Student: How does a minibinder grip a helical surface rich in alanine, serine and glycine, with so few large side chains to hold? That is the problem at this site on damage-inducible protein DinB.

The target sequence is: MSDPTLLFEAFHRNARVNAFLLDELTDADLARSDGQGGMTVAQLLSHMGASRGGWLQEMSPAFAASALALTGGESIWGWHTADRATLGAMLSAGDEAALQAVQAHLDSGEPFADPRGVDTFASHPAHFLLYMIVHDANHRGQIVALLRQSGASPERLDRLEQQWDLWRK

The starting binder is: DDELELTVKVKVNDKEVTVTIRVRVDDKDVRVELSPVGDNRYMLIIPSANGSITLVYLEFDDDGKLISIRIRRYDKR

Tutor: This binder lays its β-strands across the helices. The structures and binding effects we discuss are model predictions, and experiments might disagree. Each round is compared with the running best, and substitutions are always in the binder.

Student: Round 1 makes V to A at position 37 and M to L at position 43. V37 rests against target Q100, and M43 against target S66 and A93. Is this deleterious to binding?

Tutor: No, it is predicted to be advantageous, and becomes the running best. A37 grazes target A62, F63 and S66, while L43 keeps S66. Binder S35 and P36 gain hydrogen bonds to the S66 backbone, and binder D39 meets F63. Less bulk may let the strand settle closer.

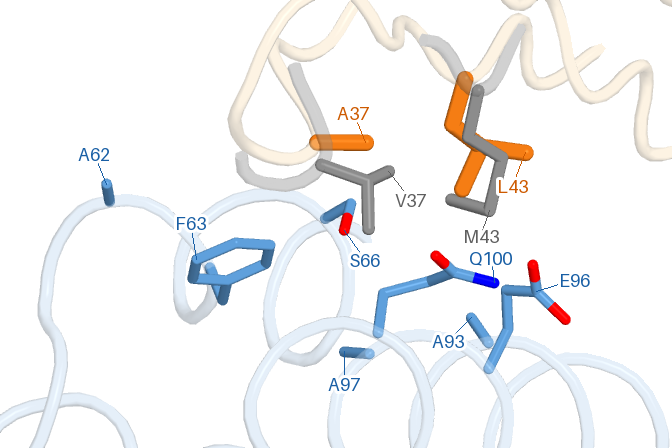
V to A at 37 and M to L at 43 near target A62, F63, S66, A93 and Q100, with old side chains gray, new ones orange and target residues blue. Each close-up shows one of several predicted models, with close polar atoms joined by dashes; some don't hold up in repeat predictions, and the text doesn't count them.

Student: Round 2 makes P to L at position 36 and L to R at position 55. P36 shares a backbone hydrogen bond with target S66, and L55 covers target A89. Would this hurt binding?

Tutor: Yes, it's predicted to hurt badly, leaving no reliable docking. A charge may fit poorly over alanine's methyl group, or losing proline may reshape the strand.

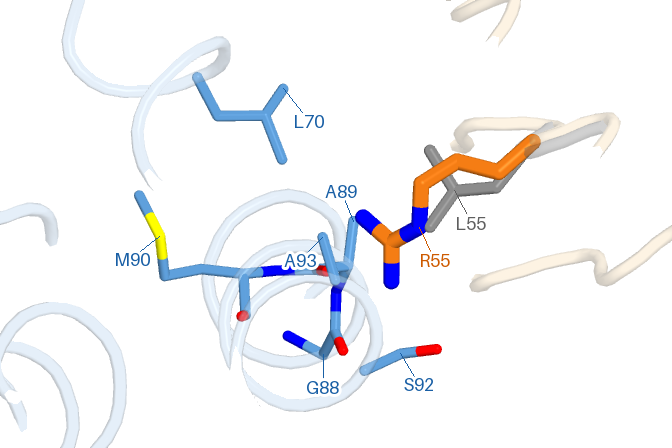
L to R at 55, overlaid on the earlier pose near target G88, A89 and S92.

Student: Can I order round 3, R to Q at positions 41 and 77, without risking binding? R41 lies along target Q100 and hydrogen-bonds to it; R77 has a backbone hydrogen bond with target R84.

Tutor: No, predicted binding drops sharply. Q41 keeps the hydrogen bond but loses the packing, and Q77 only brushes R84. Binder G38, D39 and Y57 also lose contacts. Arginine's long stem may help seat the sheet.

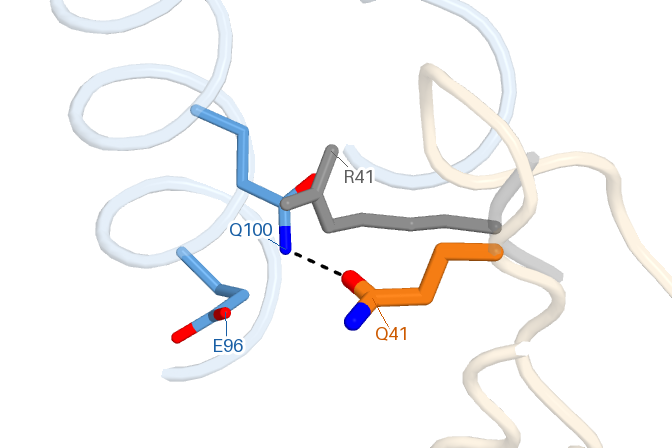
R to Q at 41, beside target E96 and Q100.

Student: Round 4 makes Y to Q at position 57 and R to K at position 77. Y57 hydrogen-bonds to target S92 and A93 and leans on E96; R77 has its bond to target R84. Is this deleterious?

Tutor: Yes, severely so in the prediction, with no convincing complex. Glutamine probably cannot replace the ring's broad surface, although the lysine may contribute.

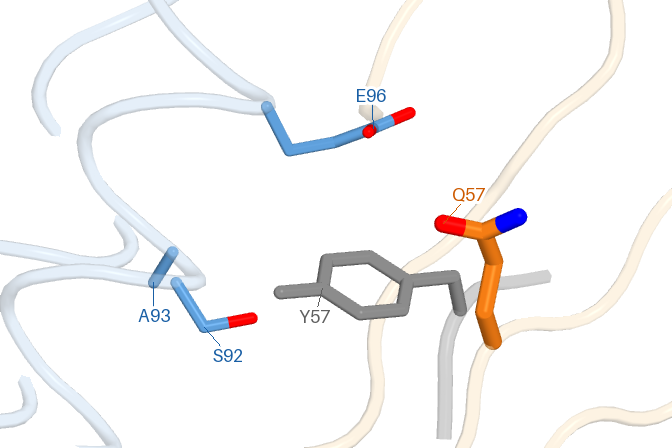
Y to Q at 57, near target S92, A93 and E96.

Student: Round 5 makes Y to V at position 74 and D to E at position 75. Y74 covers target A85, G88, A89 and S92, hydrogen-bonding to the serine; D75 skims target R84 and A85. Would this hurt?

Tutor: Yes, the expected loss is large, and the placement becomes uncertain. Glycine and alanines leave a shallow hollow on the helix, which valine is probably too short to fill.

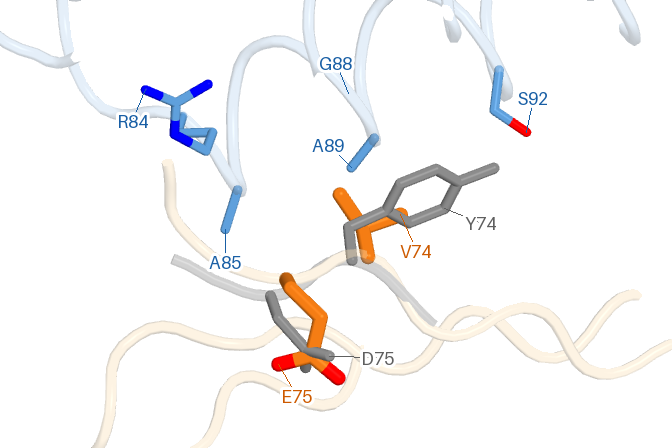
Y to V at 74 and D to E at 75, overlaid on the earlier pose near target R84, A85, G88, A89 and S92.

Student: Can I safely order round 6, S to I at position 35 and Y to F at position 57? S35 touches target S66 and bonds to its backbone; Y57 bonds to target S92 and A93.

Tutor: Yes, predicted binding holds about steady, so the running best stays. I35 contacts target A65, S66 and A69, and F57 contacts A93 and E96. Their hydrogen bonds go, as does binder P36's. Added nonpolar contact may offset those losses.

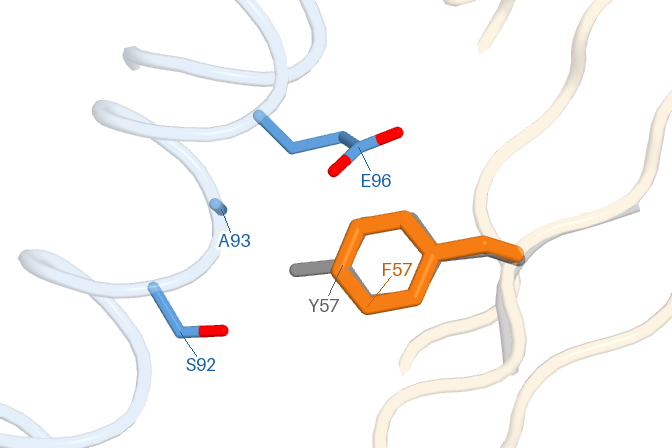
Y to F at 57, beside target S92, A93 and E96.

Student: Round 7 makes S to E at position 35 and A to I at position 37. S35 bonds to target S66, and A37 lightly touches target A62, F63 and S66. Is this deleterious?

Tutor: Yes, it is predicted to be very damaging, and no dependable pose emerges. Glutamate may lack a charge partner among the alanines, and isoleucine may crowd the helix.

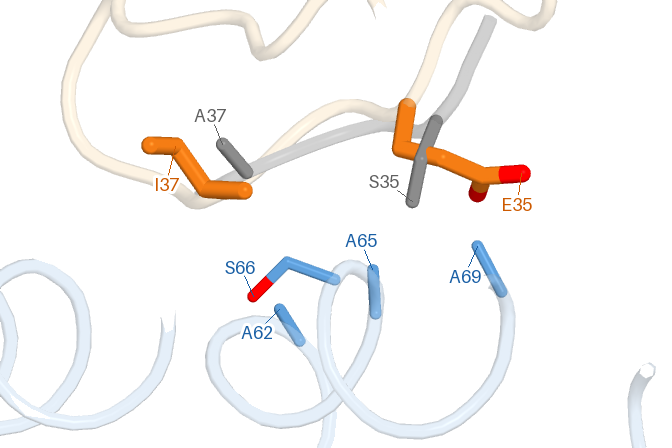
S to E at 35 and A to I at 37, near target A62, A65, S66 and A69.

Student: Round 8 makes S to V at position 35 and Y to F at position 74, whose old residues hydrogen-bond to target S66 and S92, respectively. Would this hurt?

Tutor: No, it's predicted to help, and becomes the running best. V35 meets target A65, S66 and A69, while F74 still covers A85, G88, A89 and S92. Both hydrogen bonds go, along with binder P36's to S66 and Y57's to S92. Buried hydroxyls must shed water, so nonpolar contact may be the better bargain here.

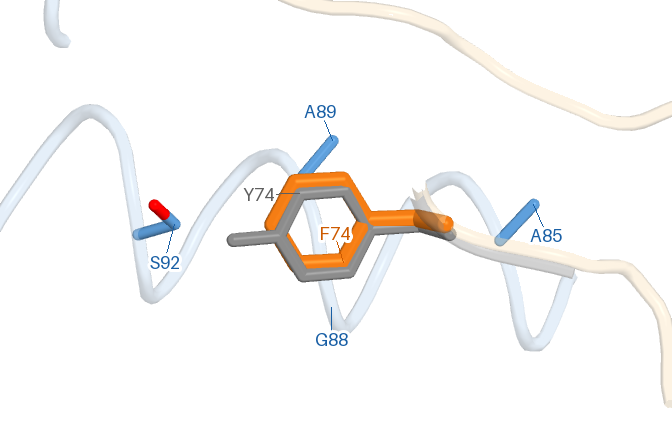
Y to F at 74, against target A85, G88, A89 and S92.

Student: Can I safely order round 9, A to L at position 37 and R to K at position 77? A37 grazes the target around A62, and R77 sits near the like-charged target R84.

Tutor: No, computed binding falls steeply, without a credible docking. Lysine preserves the charge, so crowding at 37 is plausible. However, that lysine also featured in round 4's loss.

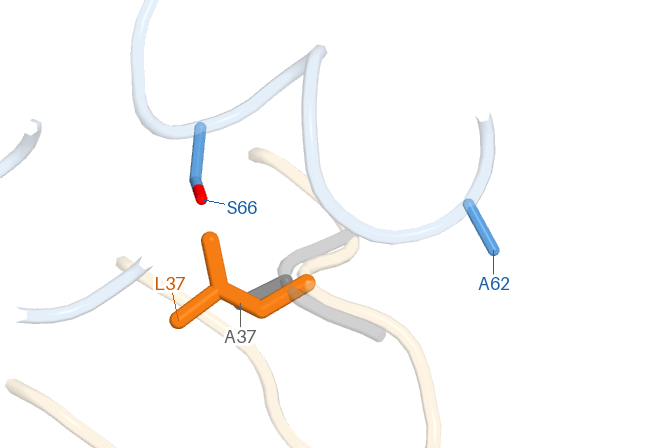
A to L at 37, overlaid on the earlier pose near target A62 and S66.

Student: Round 10 makes P to Y at position 36 and I to W at position 45. P36 now just brushes target A65 and S66, and I45 rests on target L70. Is this deleterious?

Tutor: Yes, the predicted damage is large, and the binder finds no trustworthy position. Either ring might prop the sheet away from the helix.

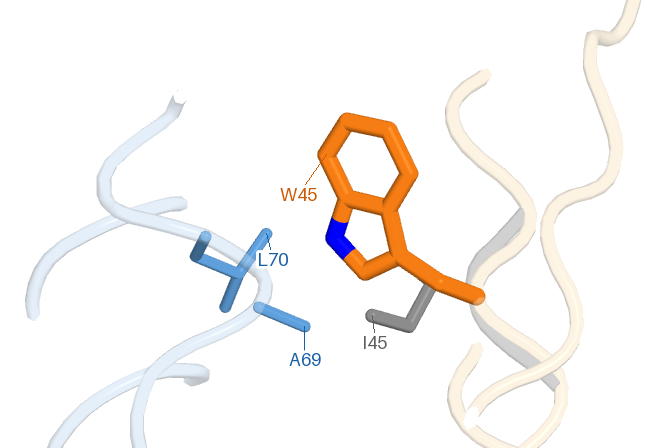
I to W at 45, overlaid on the earlier pose near target A69 and L70.

Student: Round 11 makes P to R at position 47 and Y to W at position 57. P47 has no consistent target contact, and Y57 leans on target E96. Would this hurt?

Tutor: No, the prediction is that it helps, and both substitutions join the running best. W57 spans target S92 and E96, while R47 skims A69 and L70. The wider ring may cover more helix, though neither change is tested alone.

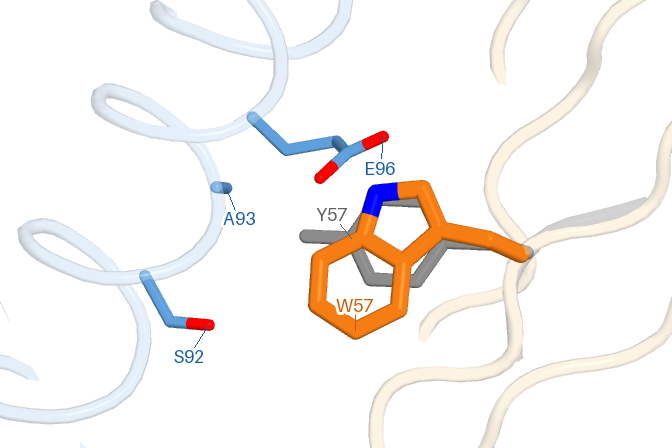
Y to W at 57, beside target S92, A93 and E96.

Student: Can I safely order round 12, R to F at position 47 and L to I at position 55? R47 skims target A69 and L70, and L55 covers target A89.

Tutor: No, binding is expected to drop. F47 settles against L70 and I55 still meets A89, so the contacts don't explain the loss.

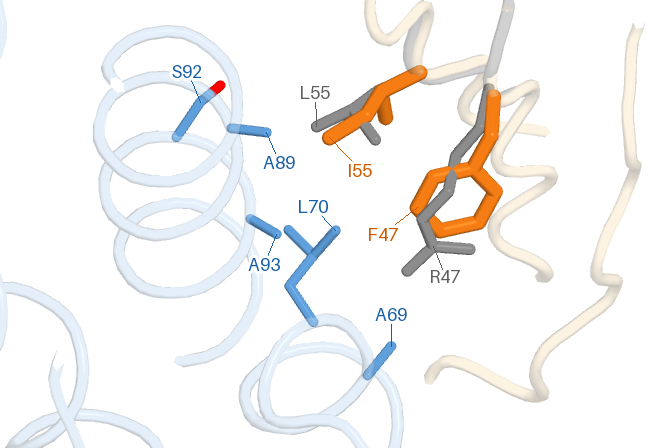
L to I at 55 and R to F at 47, near target A69, L70 and A89.

Student: Round 13 makes F to R at position 74 and K to R at position 76. F74 fills the hollow around target G88, and K76 forms a salt bridge with target D83. Is this deleterious?

Tutor: Yes, it is predicted to be. R76 keeps the bridge. R74 touches target A85, G88 and A89 and hydrogen-bonds to S92 and the G88 backbone, but binder R72 loses its bond to S92. The new bonds probably don't repay putting a charge in the ring's place.

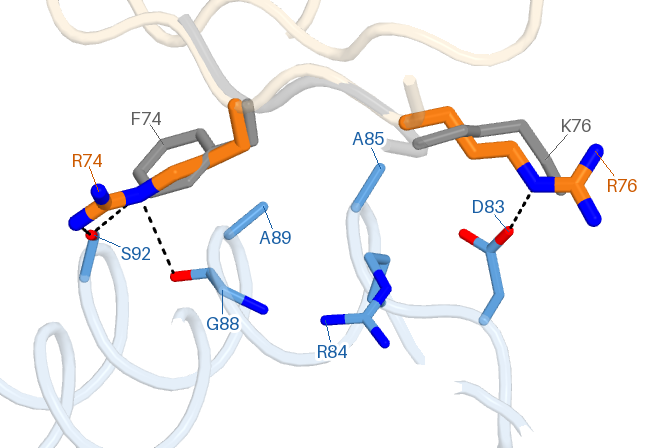
F to R at 74 and K to R at 76, near target D83, A85, G88, A89 and S92.

Student: Round 14 makes G to Y at position 38 and R to Q at position 41. G38 shares a backbone hydrogen bond with target A62, and R41 lies along target Q100. Would this hurt?

Tutor: Yes, it's predicted to hurt greatly. Y38 touches A62 and F63 without the backbone bond, and Q41 again keeps only its hydrogen bond. Binder W57 shifts from target S92 to S66, while V35 and D39 lose contacts, suggesting a displaced sheet.

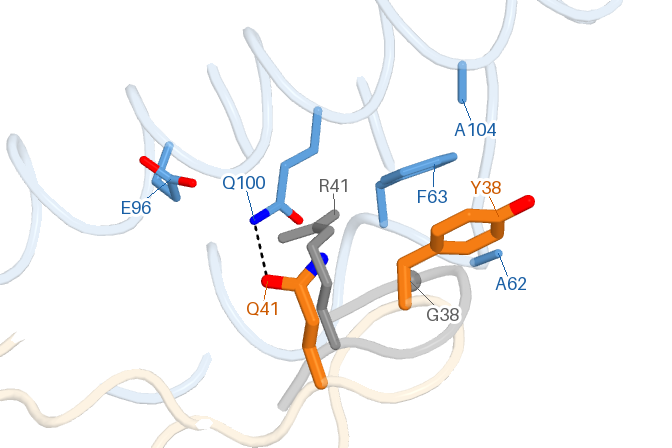
G to Y at 38 and R to Q at 41, near target A62, F63, E96 and Q100.

Student: Can I safely order round 15, L to K at position 55 and R to F at position 77? L55 covers target A89, and R77 has only a glancing contact with target R84.

Tutor: No, predicted binding collapses, with no reliable arrangement. As in round 2, burying a charge against A89 is a plausible cause.

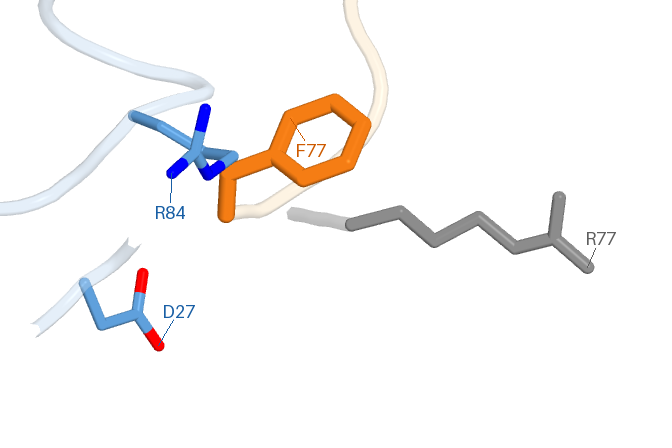
R to F at 77, overlaid on the earlier pose near target D27 and R84.

Student: Round 16 makes R to E at position 70 and F to D at position 74. R70 forms a salt bridge with target E96, and F74 covers target A85, G88, A89 and S92. Is this deleterious?

Tutor: Yes, the prediction is weaker binding. E70 puts a like charge beside E96, and D74 reaches only G88 and A89, bonding to the latter's backbone. Binder R41 and R77 gain salt bridges to target E96 and D23, respectively, apparently too little to offset the repulsion and lost coverage.

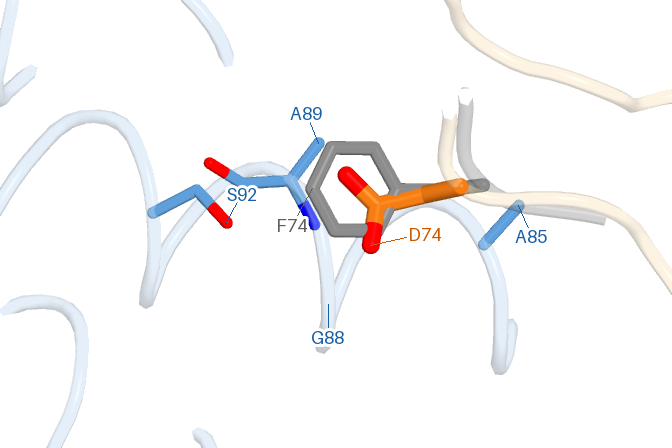
F to D at 74, near target A85, G88, A89 and S92.

Student: Which design comes out best overall?

Tutor: Round 11's, which carries V35, A37, L43, R47, W57 and F74. It is predicted to bind far better than the start, with a confidently modelled interface.

Its sequence is: DDELELTVKVKVNDKEVTVTIRVRVDDKDVRVELVPAGDNRYLLIIRSANGSITLVWLEFDDDGKLISIRIRRFDKR

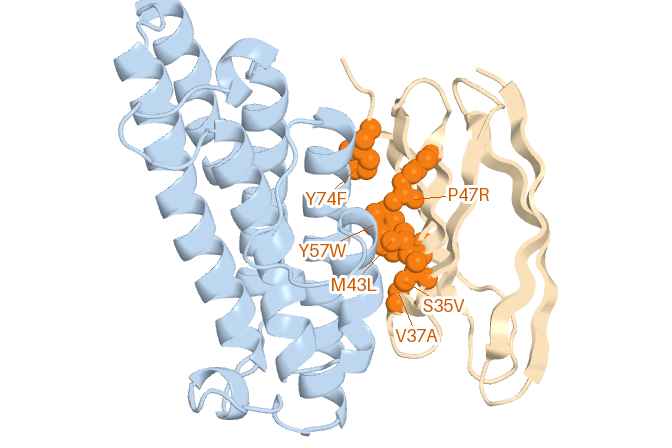
The whole final complex, with the target pale blue, the binder pale orange and side chains that differ from the start as orange spheres.

Student: So what does this target want from a binder?

Tutor: The predictions favor nonpolar coverage of its small residues. Binder F74 fills the hollow at target G88, W57 spans S92 and E96, and the aliphatic V35, L43, I45, I53 and L55 cover alanines, S66 and L70. Positions 37 and 38 seem to need small residues, with G38 bonding to the target's A62 backbone.

Around that core, the predictions favor long, positive side chains: binder R41 along target Q100, R70 at E96, R72 at S92 and K76 at D83. They disfavor charges at 35, 55 and 74, losing the rings at 57 and 74, extra bulk at 36 to 38 or 45, and replacing R41 or R77. Because substitutions come in pairs, each of these single-position lessons remains an inference.